Fitting an antibody Fv to the Pam3 plug gp18 domain

A methionine at the very start of the target chain offers a binder both a flexible, nonpolar side chain and backbone groups able to form hydrogen bonds. The target is a cyanophage baseplate Pam3 plug gp18 domain-containing protein from Pseudomonadota, and the site also takes in neighbouring strands, polar loops and a helix near the end of the chain.

Target sequence: MQIIPLRPVPSQTVMATLADQLAQIDVYQKAYGLHLDLYVSNVLLLAGALCQDRNLIVRSRYIGFVGDLCFVDTQGTDDPTYEGLGIRFGLAYIEAGELANSQIS

Starting Fv: VH: QITLKESGPTLVKPTQTLTLTCSFSGFSLSTAGVRVGWIRQPPGKALEWLALIDRKDKKSHTTSLKTRLTISKDTSKNQVVLTMTNMDPVDTATYYCARLYNQPGSFFPEVDIWGQGTTVTVSS VL: ELVLTQPPSVSAAPGQKVTISCSGSSSNTVLNKVSWYQQLPGTAPKLLIYDNNQRPSGIPDRFSGSKSGTSATLGITGLQTGDEADYYCGTDIIIKNAWVFGGGTELTVL

Predicted structure:
Amino acid sequence: MQIIPLRPVPSQTVMATLADQLAQIDVYQKAYGLHLDLYVSNVLLLAGALCQDRNLIVRSRYIGFVGDLCFVDTQGTDDPTYEGLGIRFGLAYIEAGELANSQIS
Amino acid sequence: QITLKESGPTLVKPTQTLTLTCSFSGFSLSTAGVRVGWIRQPPGKALEWLALIDRKDKKSHTTSLKTRLTISKDTSKNQVVLTMTNMDPVDTATYYCARLYNQPGSFFPEVDIWGQGTTVTVSS
Amino acid sequence: ELVLTQPPSVSAAPGQKVTISCSGSSSNTVLNKVSWYQQLPGTAPKLLIYDNNQRPSGIPDRFSGSKSGTSATLGITGLQTGDEADYYCGTDIIIKNAWVFGGGTELTVL
């Protein structure tokens, strides 16, 4: 698992190399919750995903993203809001080997 | 000073329901990042995690015992209660109450404070 | 489901070094952050190492932890007879809001 550093701002873009995948991650706050867009090698794979505590974001069977993303509330089980990003709420990259551990949710 | 103490019967007959109470002091379940749970250890055997509960009443239970376990809390009394139905002699163990907490600067929790344990024997 | 495997027992003489391994259910299992617990005879377990390699206050630096992607290791140097105990690894299963312990390792100091 790799923690992707975020800042507590309403909208941001971060670049990360995740299992040799060059990812662009857009994280932005809307009235209904925090949302995420994912690009790999400049190709949009996922747009407008709702970010929830300990809930897999990509969940792809056919998108071709190796691994997955989820937010973790280090202080409970609340869904992330922008004020707590990088402090209370962490964005985690979950490696493919770790996903096998999670199949009994 | 943080403490947890287990209380309940020490002898239970097969098929009966076990109810254990964890009373704790020095912290509150209303505190963010705090969870309380139960772990057991049969004589001469390994630790086995049983159940957890957090401040928002979110619960989790070990898969093998999920249908037999109930965990509940009383935040005002600083208590967490475990109920285990249909007890069998193989359930003879020391039962520990424990706190799960995120250490400073960690995104991952650990079991940091343990009670002394209470030994429950299941016998006719 | 995740199963953590430890050797059932290890032994060494006073003053020597030992290591205790903790590995996932398969060779491809990637572990998250690992904690280690010491259980002295007749006592409750206590936290020894958290976050793979961090020591709580009061734990001497002869106890160390490390992790590679598929396994974790507890190291104990300068062995003392008082280190004779059972040692457990543990990890959080973040997605399931759940916990798992290893099978435990009995350390004998001869």
């Amino acid at each position: 698992m790799q923690i992707i550093p975020l800042r507590p701002v309403p909208s941001q873009t971060v670049m990360a190399t995740l299992a040799d995948q060059l990812a662009q991650i857009d994280v932005y706050q809307k009235a209904y919750g925090l949302h995420l867009d994912l690009y790999v090698s400049n190709v949009l794979l996922l747009a407008g995903a709702l970010c929830q505590d300990r809930n897999l974001i990509v969940r792809s069977r056919y998108i071709g993203f190796v691994g997955d993303l989820c937010f973790v509330d280090t202080q409970g089980t609340d869904d992330p809001t922008y004020e707590g990003l990088g402090i209370r709420f962490g964005l985690a990259y979950i490696e493919a080997g770790e996903l096998a551990n999670s199949q009994i949710s | 000073q943080i403490t947890l103490k287990e209380s309940g019967p020490t002898l239970v007959k097969p098929t009966q329901t076990l109810t254990l109470t964890c009373s704790f002091s020095g912290f509150s379940l209303s505190t963010a990042g705090v969870r309380v749970g139960w772990i057991r250890q049969p004589p001469g055997k390994a630790l086995e995690w049983l159940a957890l509960i957090d401040r928002k009443d979110k619960k989790s239970h070990t898969t093998s015992l999920k249908t037999r376990l109930t965990i509940s809390k009383d935040t005002s009394k600083n208590q967490v209660v475990l109920t285990m139905t249909n007890m069998d002699p193989v359930d003879t163990a020391t039962y520990y109450c424990a706190r799960l907490y995120n250490q400073p600067g960690s995104f991952f929790p650990e079991v940091d404070i343990w009670g002394q344990g209470t030994t429950v024997t299941v016998s006719s | 489901e995740l199963v953590l495997t430890q050797p059932p027992s290890v032994s060494a003489a006073p003053g020597q070094k030992v290591t205790i391994s903790c590995s996932g259910s398969s060779s491809n299992t990637v572990l998250n952050k690992v904690s280690w617990y010491q259980q002295l005879p007749g006592t409750a377990p206590k936290l020894l190492i958290y976050d793979n390699n961090q020591r709580p206050s009061g734990i001497p630096d002869r106890f160390s932890g490390s992790k590679s992607g598929t396994s974790a290791t507890l190291g104990i140097t300068g062995l003392q007879t008082g280190d004779e105990a059972d040692y457990y690894c543990g990890t959080d299963i973040i997605i399931k809001n759940a916990w798992v312990f290893g099978g435990g390792t009995e350390l004998t100091v001869l």

All structures and binding outcomes here are computed by a model, not measured. Antibody residues are labelled HC (heavy chain) or LC (light chain) and numbered sequentially along each chain, while unlabelled residues belong to the target.

In the starting design, HC Phe108, LC Asn32 and LC Ile94 gather around Met1, and HC Phe107 lies against Ile3, Thr74 and Gly90. The first two HC binding loops meet the target loop from Gln75 to Asp78, and the light chain covers the helix around Glu98 and Asn101.

The first candidate has glutamine in place of both HC Gly33 and HC Lys58, and tyrosine in place of LC Val30. It ranks lower than the starting design, which is retained. HC Gly33 originally makes a backbone hydrogen bond with Gln75, HC Lys58 rests on Thr77, and LC Val30 fits against Gly97 and Glu98. Added bulk may crowd these close approaches, but the model cannot place the candidate reliably, so the cause is uncertain.

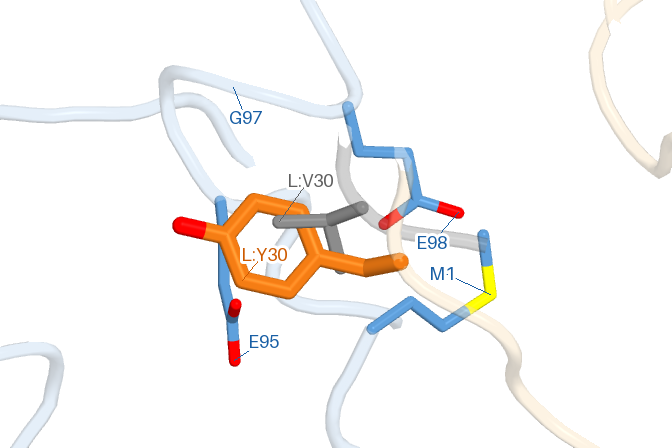
Tyrosine in place of LC Val30 near Gly97 and Glu98, with the old side chain gray, the new one orange and target residues blue. In every panel, a dashed line is a polar contact in that particular model; only those that persist from model to model count as bonds in the text.

The second candidate puts serine in place of LC Thr29, aspartate in place of LC Asn32 and arginine in place of LC Lys96. It comes out ahead in the prediction and becomes the best design so far. LC Ser29 hydrogen-bonds to Asn101, which the threonine only grazes, and LC Arg96 lies against Ser102, whereas the lysine meets Ser105. LC Asp32 trades packing on Met1 for a hydrogen bond to its backbone, though it brings a negative charge near Glu98. The new bonds plausibly outweigh that repulsion.

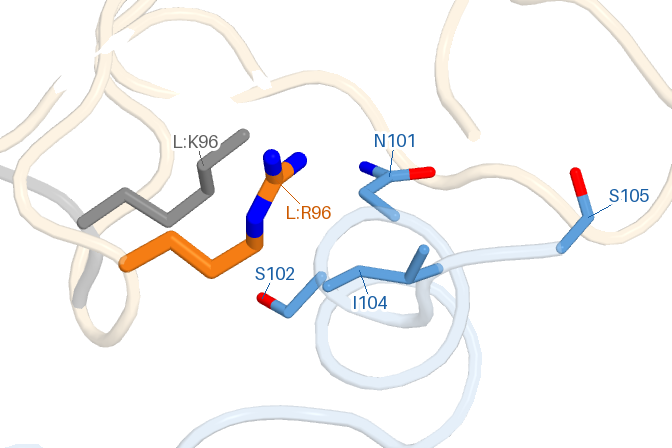
Arginine in place of LC Lys96, with Ser102, Ile104 and Ser105.

Next come isoleucine in place of HC Gly33, phenylalanine in place of HC Asn102, glycine in place of LC Asp92 and tyrosine in place of LC Arg96. The set is predicted to be severely damaging and is dropped. It alters the residues that meet Gln75 and Ser102, while HC Asn102 hardly reaches Thr74 and LC Asp92 has no steady partner on the target. Loop shape may suffer, but no dependable structure emerges to show it.

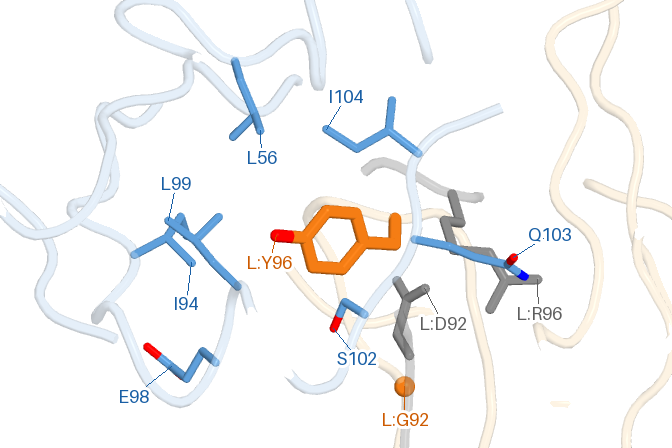
Tyrosine in place of LC Arg96 and glycine in place of LC Asp92, with Leu56, Glu98 and Ser102.

With methionine in place of HC Pro109, tryptophan in place of LC Lys33 and threonine in place of LC Ile95, the Fv is less likely to bind, by the model. Of the original residues, only LC Ile95 packs substantially on the target, at Leu56. A smaller, more polar threonine would probably suit that leucine less well, although the candidate's position is too uncertain to confirm this.

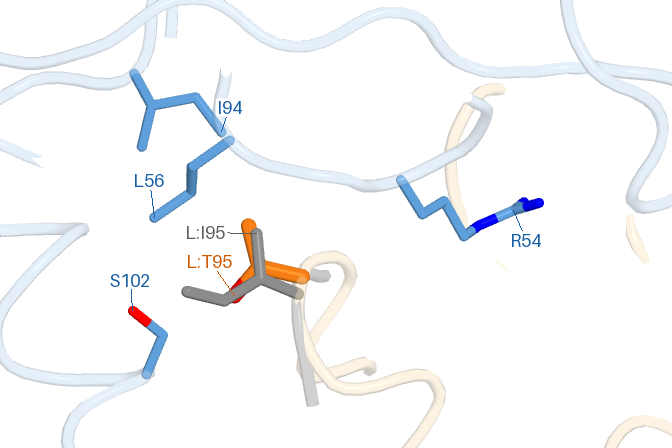
Threonine in place of LC Ile95, with the target's Leu56, Ile94 and Ser102.

Another candidate carries asparagine in place of LC Val30 and leucine in place of LC Ile94. It comes out behind in the prediction. LC Asn30 hydrogen-bonds to Glu98, and LC Leu94 reaches Val72 and Arg54 as well as Met1. However, the Fv shifts, and LC residues 2, 29 and 30 lose their hold on Asn101. The local gains seem not to repay that loss at the helix.

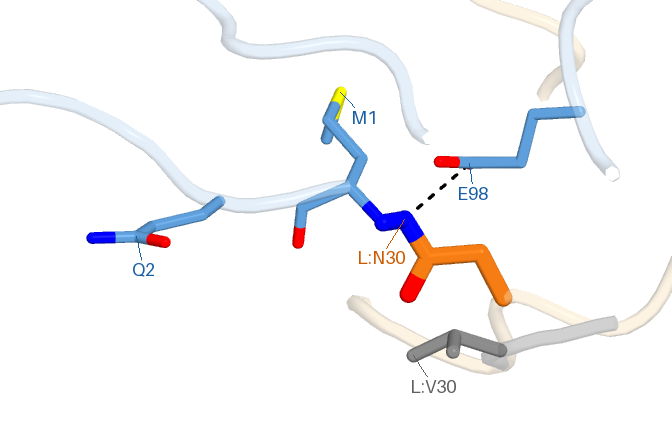
Asparagine in place of LC Val30 near Met1 and Glu98, with the old binder laid onto the new pose.

The sixth candidate has arginine in place of HC Lys56, tyrosine in place of HC Phe107, leucine in place of HC Phe108 and glutamine in place of LC Arg96. These changes are predicted to be tolerated, but bring no advantage and are not kept. Much of the chemistry survives: HC Arg56 preserves the salt bridge to Asp78, HC Tyr107 covers the same patch plus Val72, and HC Leu108 stays on Met1 while leaving Val72. LC Gln96 only brushes Ser102 and Ile104.

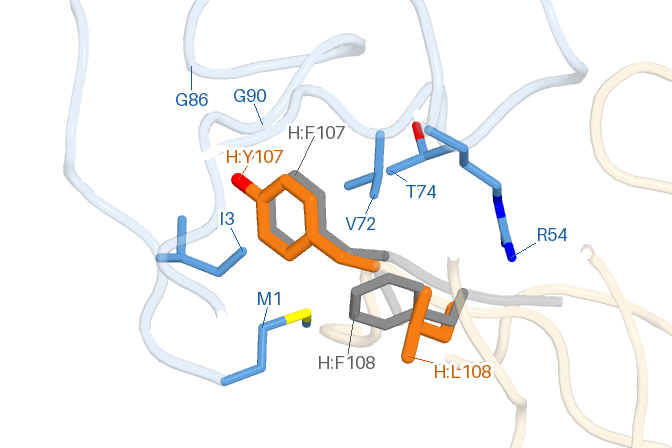
Tyrosine in place of HC Phe107 and leucine in place of HC Phe108, with Met1, Ile3, Val72 and Thr74.

Leucine in place of HC Asn102, together with arginine in place of LC Val30, ranks about level with the best design so far and is not adopted. The leucine, like the asparagine, scarcely meets Thr74. LC Arg30 gives up packing on Glu98 and forms a salt bridge with Glu95. Unlike asparagine at this position, it keeps the backbone hydrogen bond to Asn101, which may be why it is accommodated.

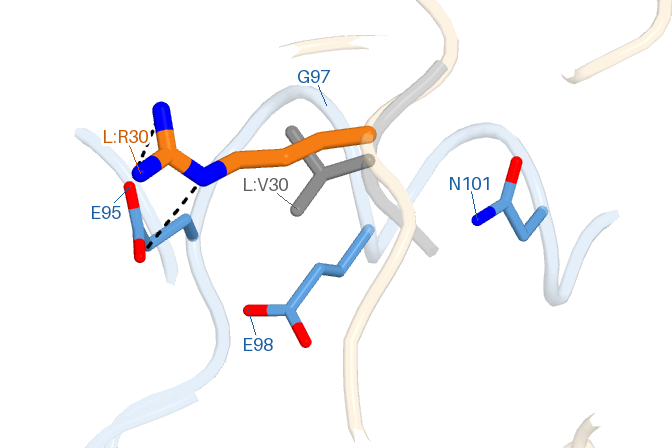
Arginine in place of LC Val30, with Glu95, Gly97, Glu98 and Asn101.

The eighth candidate combines serine in place of HC Arg55, proline in place of HC Asn102, glutamate in place of LC Ser29 and glutamine in place of LC Arg96. It ranks far lower. Removing HC Arg55 should ease repulsion from Arg88, but proline restricts the backbone of the third HC loop, and glutamate may be too long to reproduce the serine's bond to Asn101. Without a reliable modelled complex, these remain conjectures.

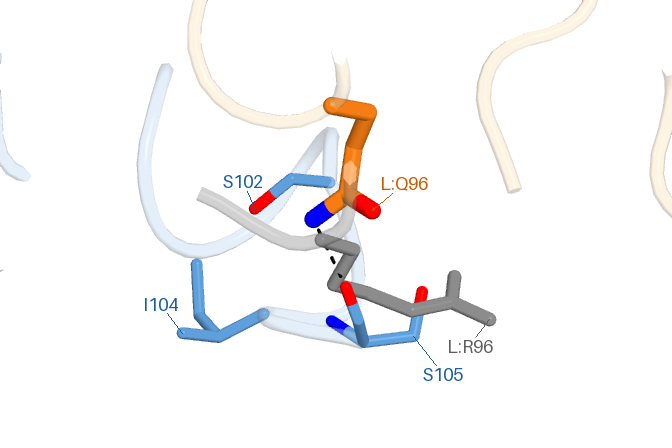
Glutamine in place of LC Arg96, with Ser102, Ile104 and Ser105.

Then come isoleucine in place of HC Phe107, asparagine in place of both HC Phe108 and LC Asp32, and glycine in place of LC Val30. Together they are predicted to be damaging. The model finds no convincing placement, perhaps because so much nonpolar surface disappears: the rings that cover Met1, Ile3 and Val72, and the valine that rests on the helix.

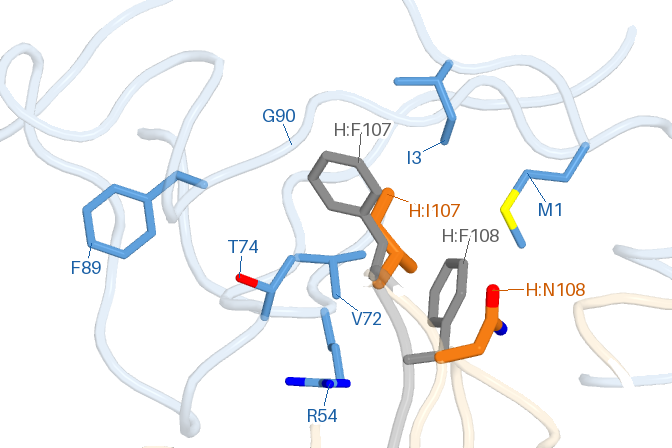
Isoleucine in place of HC Phe107 and asparagine in place of HC Phe108, with Met1, Ile3 and Val72.

The tenth candidate has lysine in place of HC Pro104 and leucine in place of LC Lys33. By the model it is more likely to bind, and both changes are carried forward. LC Leu33 packs against Met1, which the old lysine only skims, while HC position 104 makes no steady contact in either form. A more hydrophobic setting for the methionine is the likelier explanation, though neither change is tested alone.

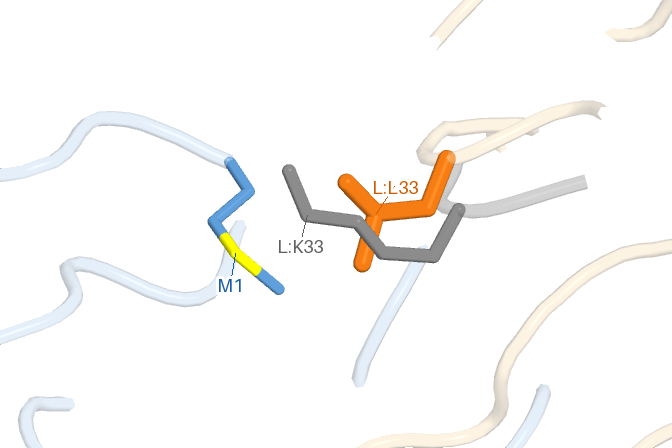
Leucine in place of LC Lys33, beside Met1.

To this are added glutamine in place of HC Asn102, isoleucine in place of HC Pro109, arginine in place of HC Glu110 and serine in place of LC Ala98. The candidate ranks higher and becomes the best design so far. One methylene longer than asparagine, HC Gln102 hydrogen-bonds to the backbone of Asp73 and lies against Thr74. The other new residues have no steady target contact, but may influence loop shape. Elsewhere, HC Asp54 gains a hydrogen bond to Thr77, HC Lys58 a salt bridge with Asp53, and HC Lys104 packing on Gln75, while HC Phe108 leaves Ile3 and Val72.

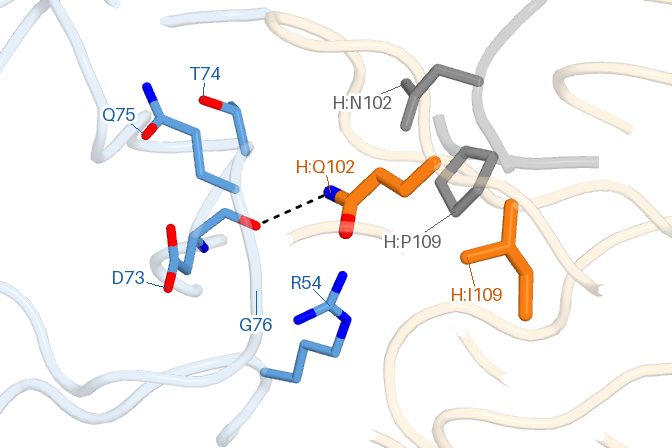
Glutamine in place of HC Asn102 and isoleucine in place of HC Pro109, with Asp73, Thr74 and Gln75 and the old binder laid onto the new pose.

With asparagine in place of HC Gly105 and isoleucine in place of HC Phe107, the next candidate comes out far behind in the prediction. The phenylalanine spans Met1, Ile3, Val72, Thr74, Gly90 and Ala92, whereas isoleucine reaches only Met1 and Val72. HC position 105 stays at the fringe of the interface, so loss of the broad ring is the more probable cause.

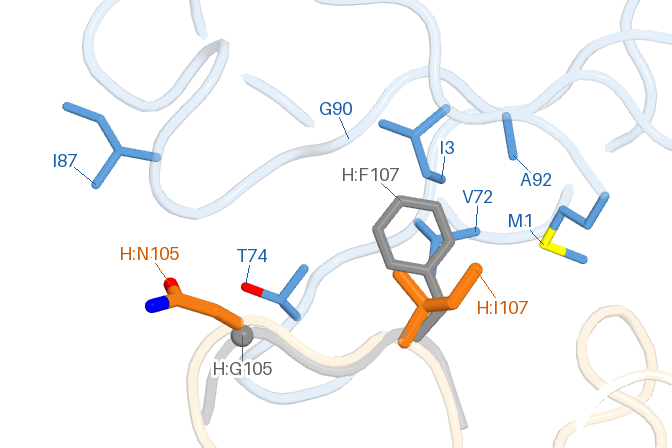
Isoleucine in place of HC Phe107 and asparagine in place of HC Gly105, with Met1, Ile3, Val72 and Ile87.

Pairing isoleucine in place of HC Phe107 with asparagine in place of HC Gln102 makes binding far less likely, by the model. The isoleucine misses Ile3, Gly90 and Ala92, and the shorter amide bonds to the backbone of Thr74 instead of Asp73. The salt bridge from HC Lys58 to Asp53 also disappears. A similar result with a different companion change strengthens the case for the aromatic ring.

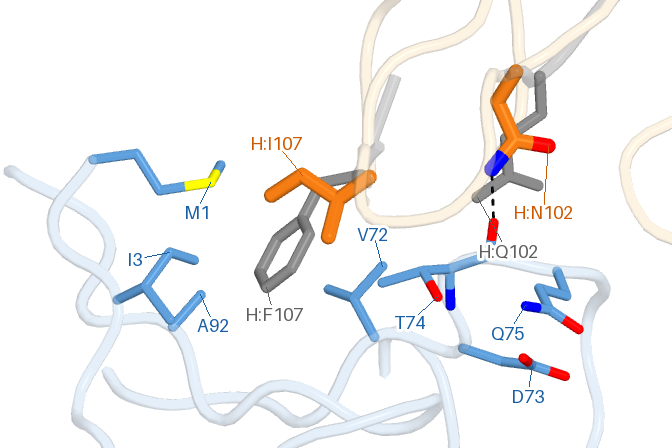
Isoleucine in place of HC Phe107 and asparagine in place of HC Gln102, with Ile3, Val72, Asp73 and Thr74.

The fourteenth candidate puts tyrosine in place of HC Arg35 and valine in place of LC Ile93. It ranks lower. The tyrosine removes a positive charge near Arg54 and rests on Thr77, and the valine maintains packing on Ser102. These contacts do not explain the result.

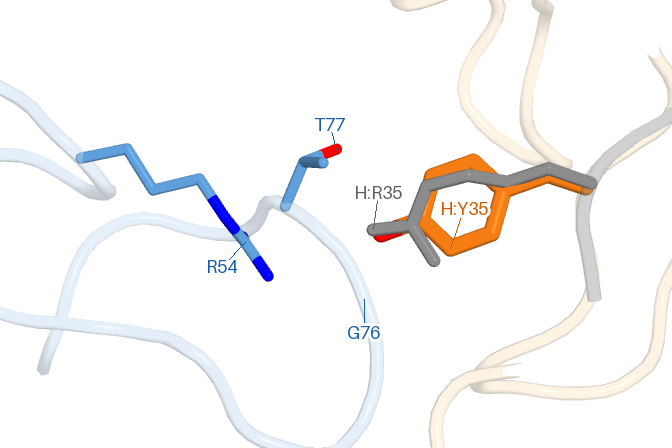
Tyrosine in place of HC Arg35, with Arg54, Gly76 and Thr77.

Proline in place of HC Lys104, lysine in place of HC Ser106, and asparagine in place of both HC Phe108 and LC Asp32 are together predicted to be strongly damaging. Met1 loses most of its contact with HC position 108, and its backbone bond to LC position 32, where asparagine turns to Glu98. The proline gives up packing on Gln75, while HC position 106 remains marginal. A looser grip on Met1 probably contributes.

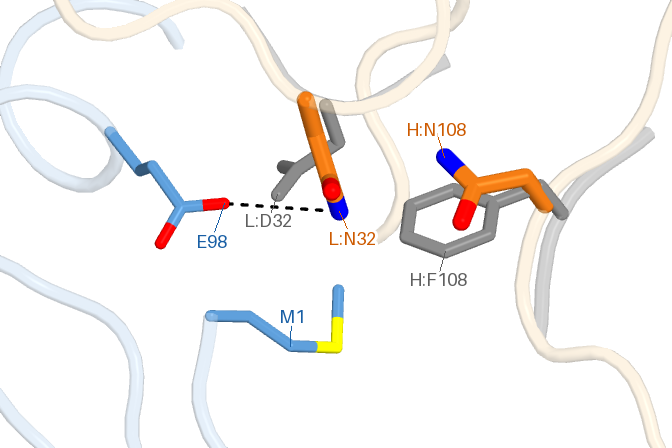
Asparagine in place of LC Asp32 and of HC Phe108, with Met1 and Glu98.

The sixteenth candidate has asparagine in place of both HC Arg35 and LC Asp32, and aspartate in place of LC Ser29. It ranks far lower. The local contacts offer little explanation, since the bonds to Met1 and Asn101 persist at the changed LC positions and the like charges near Arg54 and Glu98 are gone. The cost may lie elsewhere: HC Asp54 loses its bond to Thr77, and the backbone pairing of LC Glu1 and LC Leu2 with Gln103 and Asn101 is disrupted.

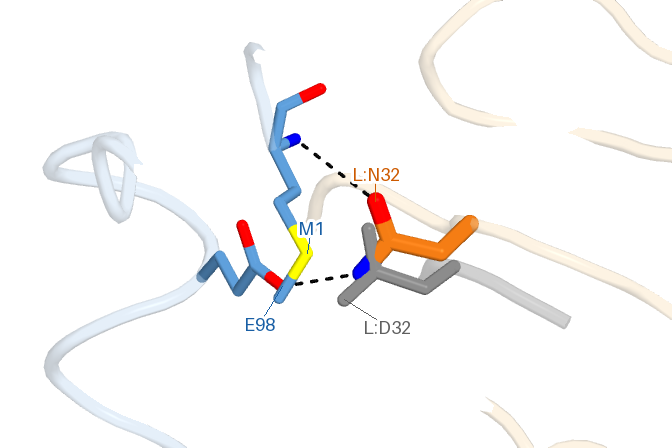
Asparagine in place of LC Asp32, with Met1 and Glu98.

The best design overall is the eleventh candidate, which ranks far higher than the start and has a moderately confident predicted interface. It carries HC Gln102, HC Lys104, HC Ile109 and HC Arg110, along with LC Ser29, LC Asp32, LC Leu33, LC Arg96 and LC Ser98.

Final Fv: VH: QITLKESGPTLVKPTQTLTLTCSFSGFSLSTAGVRVGWIRQPPGKALEWLALIDRKDKKSHTTSLKTRLTISKDTSKNQVVLTMTNMDPVDTATYYCARLYQQKGSFFIRVDIWGQGTTVTVSS VL: ELVLTQPPSVSAAPGQKVTISCSGSSSNSVLDLVSWYQQLPGTAPKLLIYDNNQRPSGIPDRFSGSKSGTSATLGITGLQTGDEADYYCGTDIIIRNSWVFGGGTELTVL

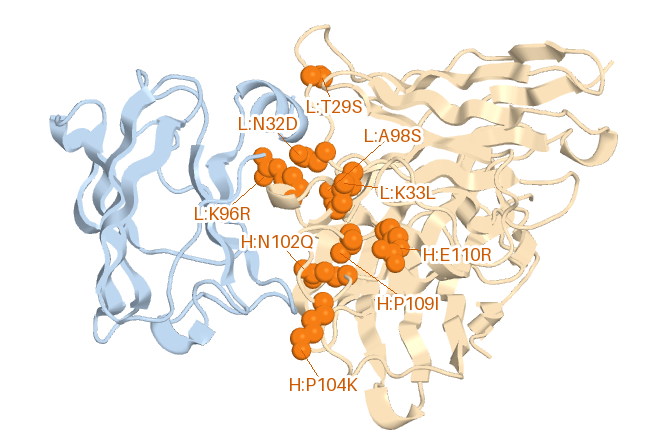
The whole final complex, with the target pale blue, the binder pale orange and side chains that differ from the start as orange spheres.

Because every change comes in a group, preferences at single positions are inferences. The predictions favor a hydrophobic cover over Met1 and the adjacent strands: an aromatic ring at HC 107, supported by nonpolar side chains at HC 108, LC 33 and LC 94, with LC Ile95 against Leu56. Around it they favor hydrogen bonds from LC Asp32 to the Met1 backbone, HC Gln102 to the Asp73 backbone and LC Ser29 to Asn101, plus positive side chains at HC 56 and HC 58 facing Asp78 and Asp53. They disfavor combinations with isoleucine at HC 107, asparagine at HC 108 or LC 32, a larger residue at HC Gly33, or a weakened hold on Asn101. They also favor leaving HC Arg35 and HC Arg55 in place, despite the like charges nearby.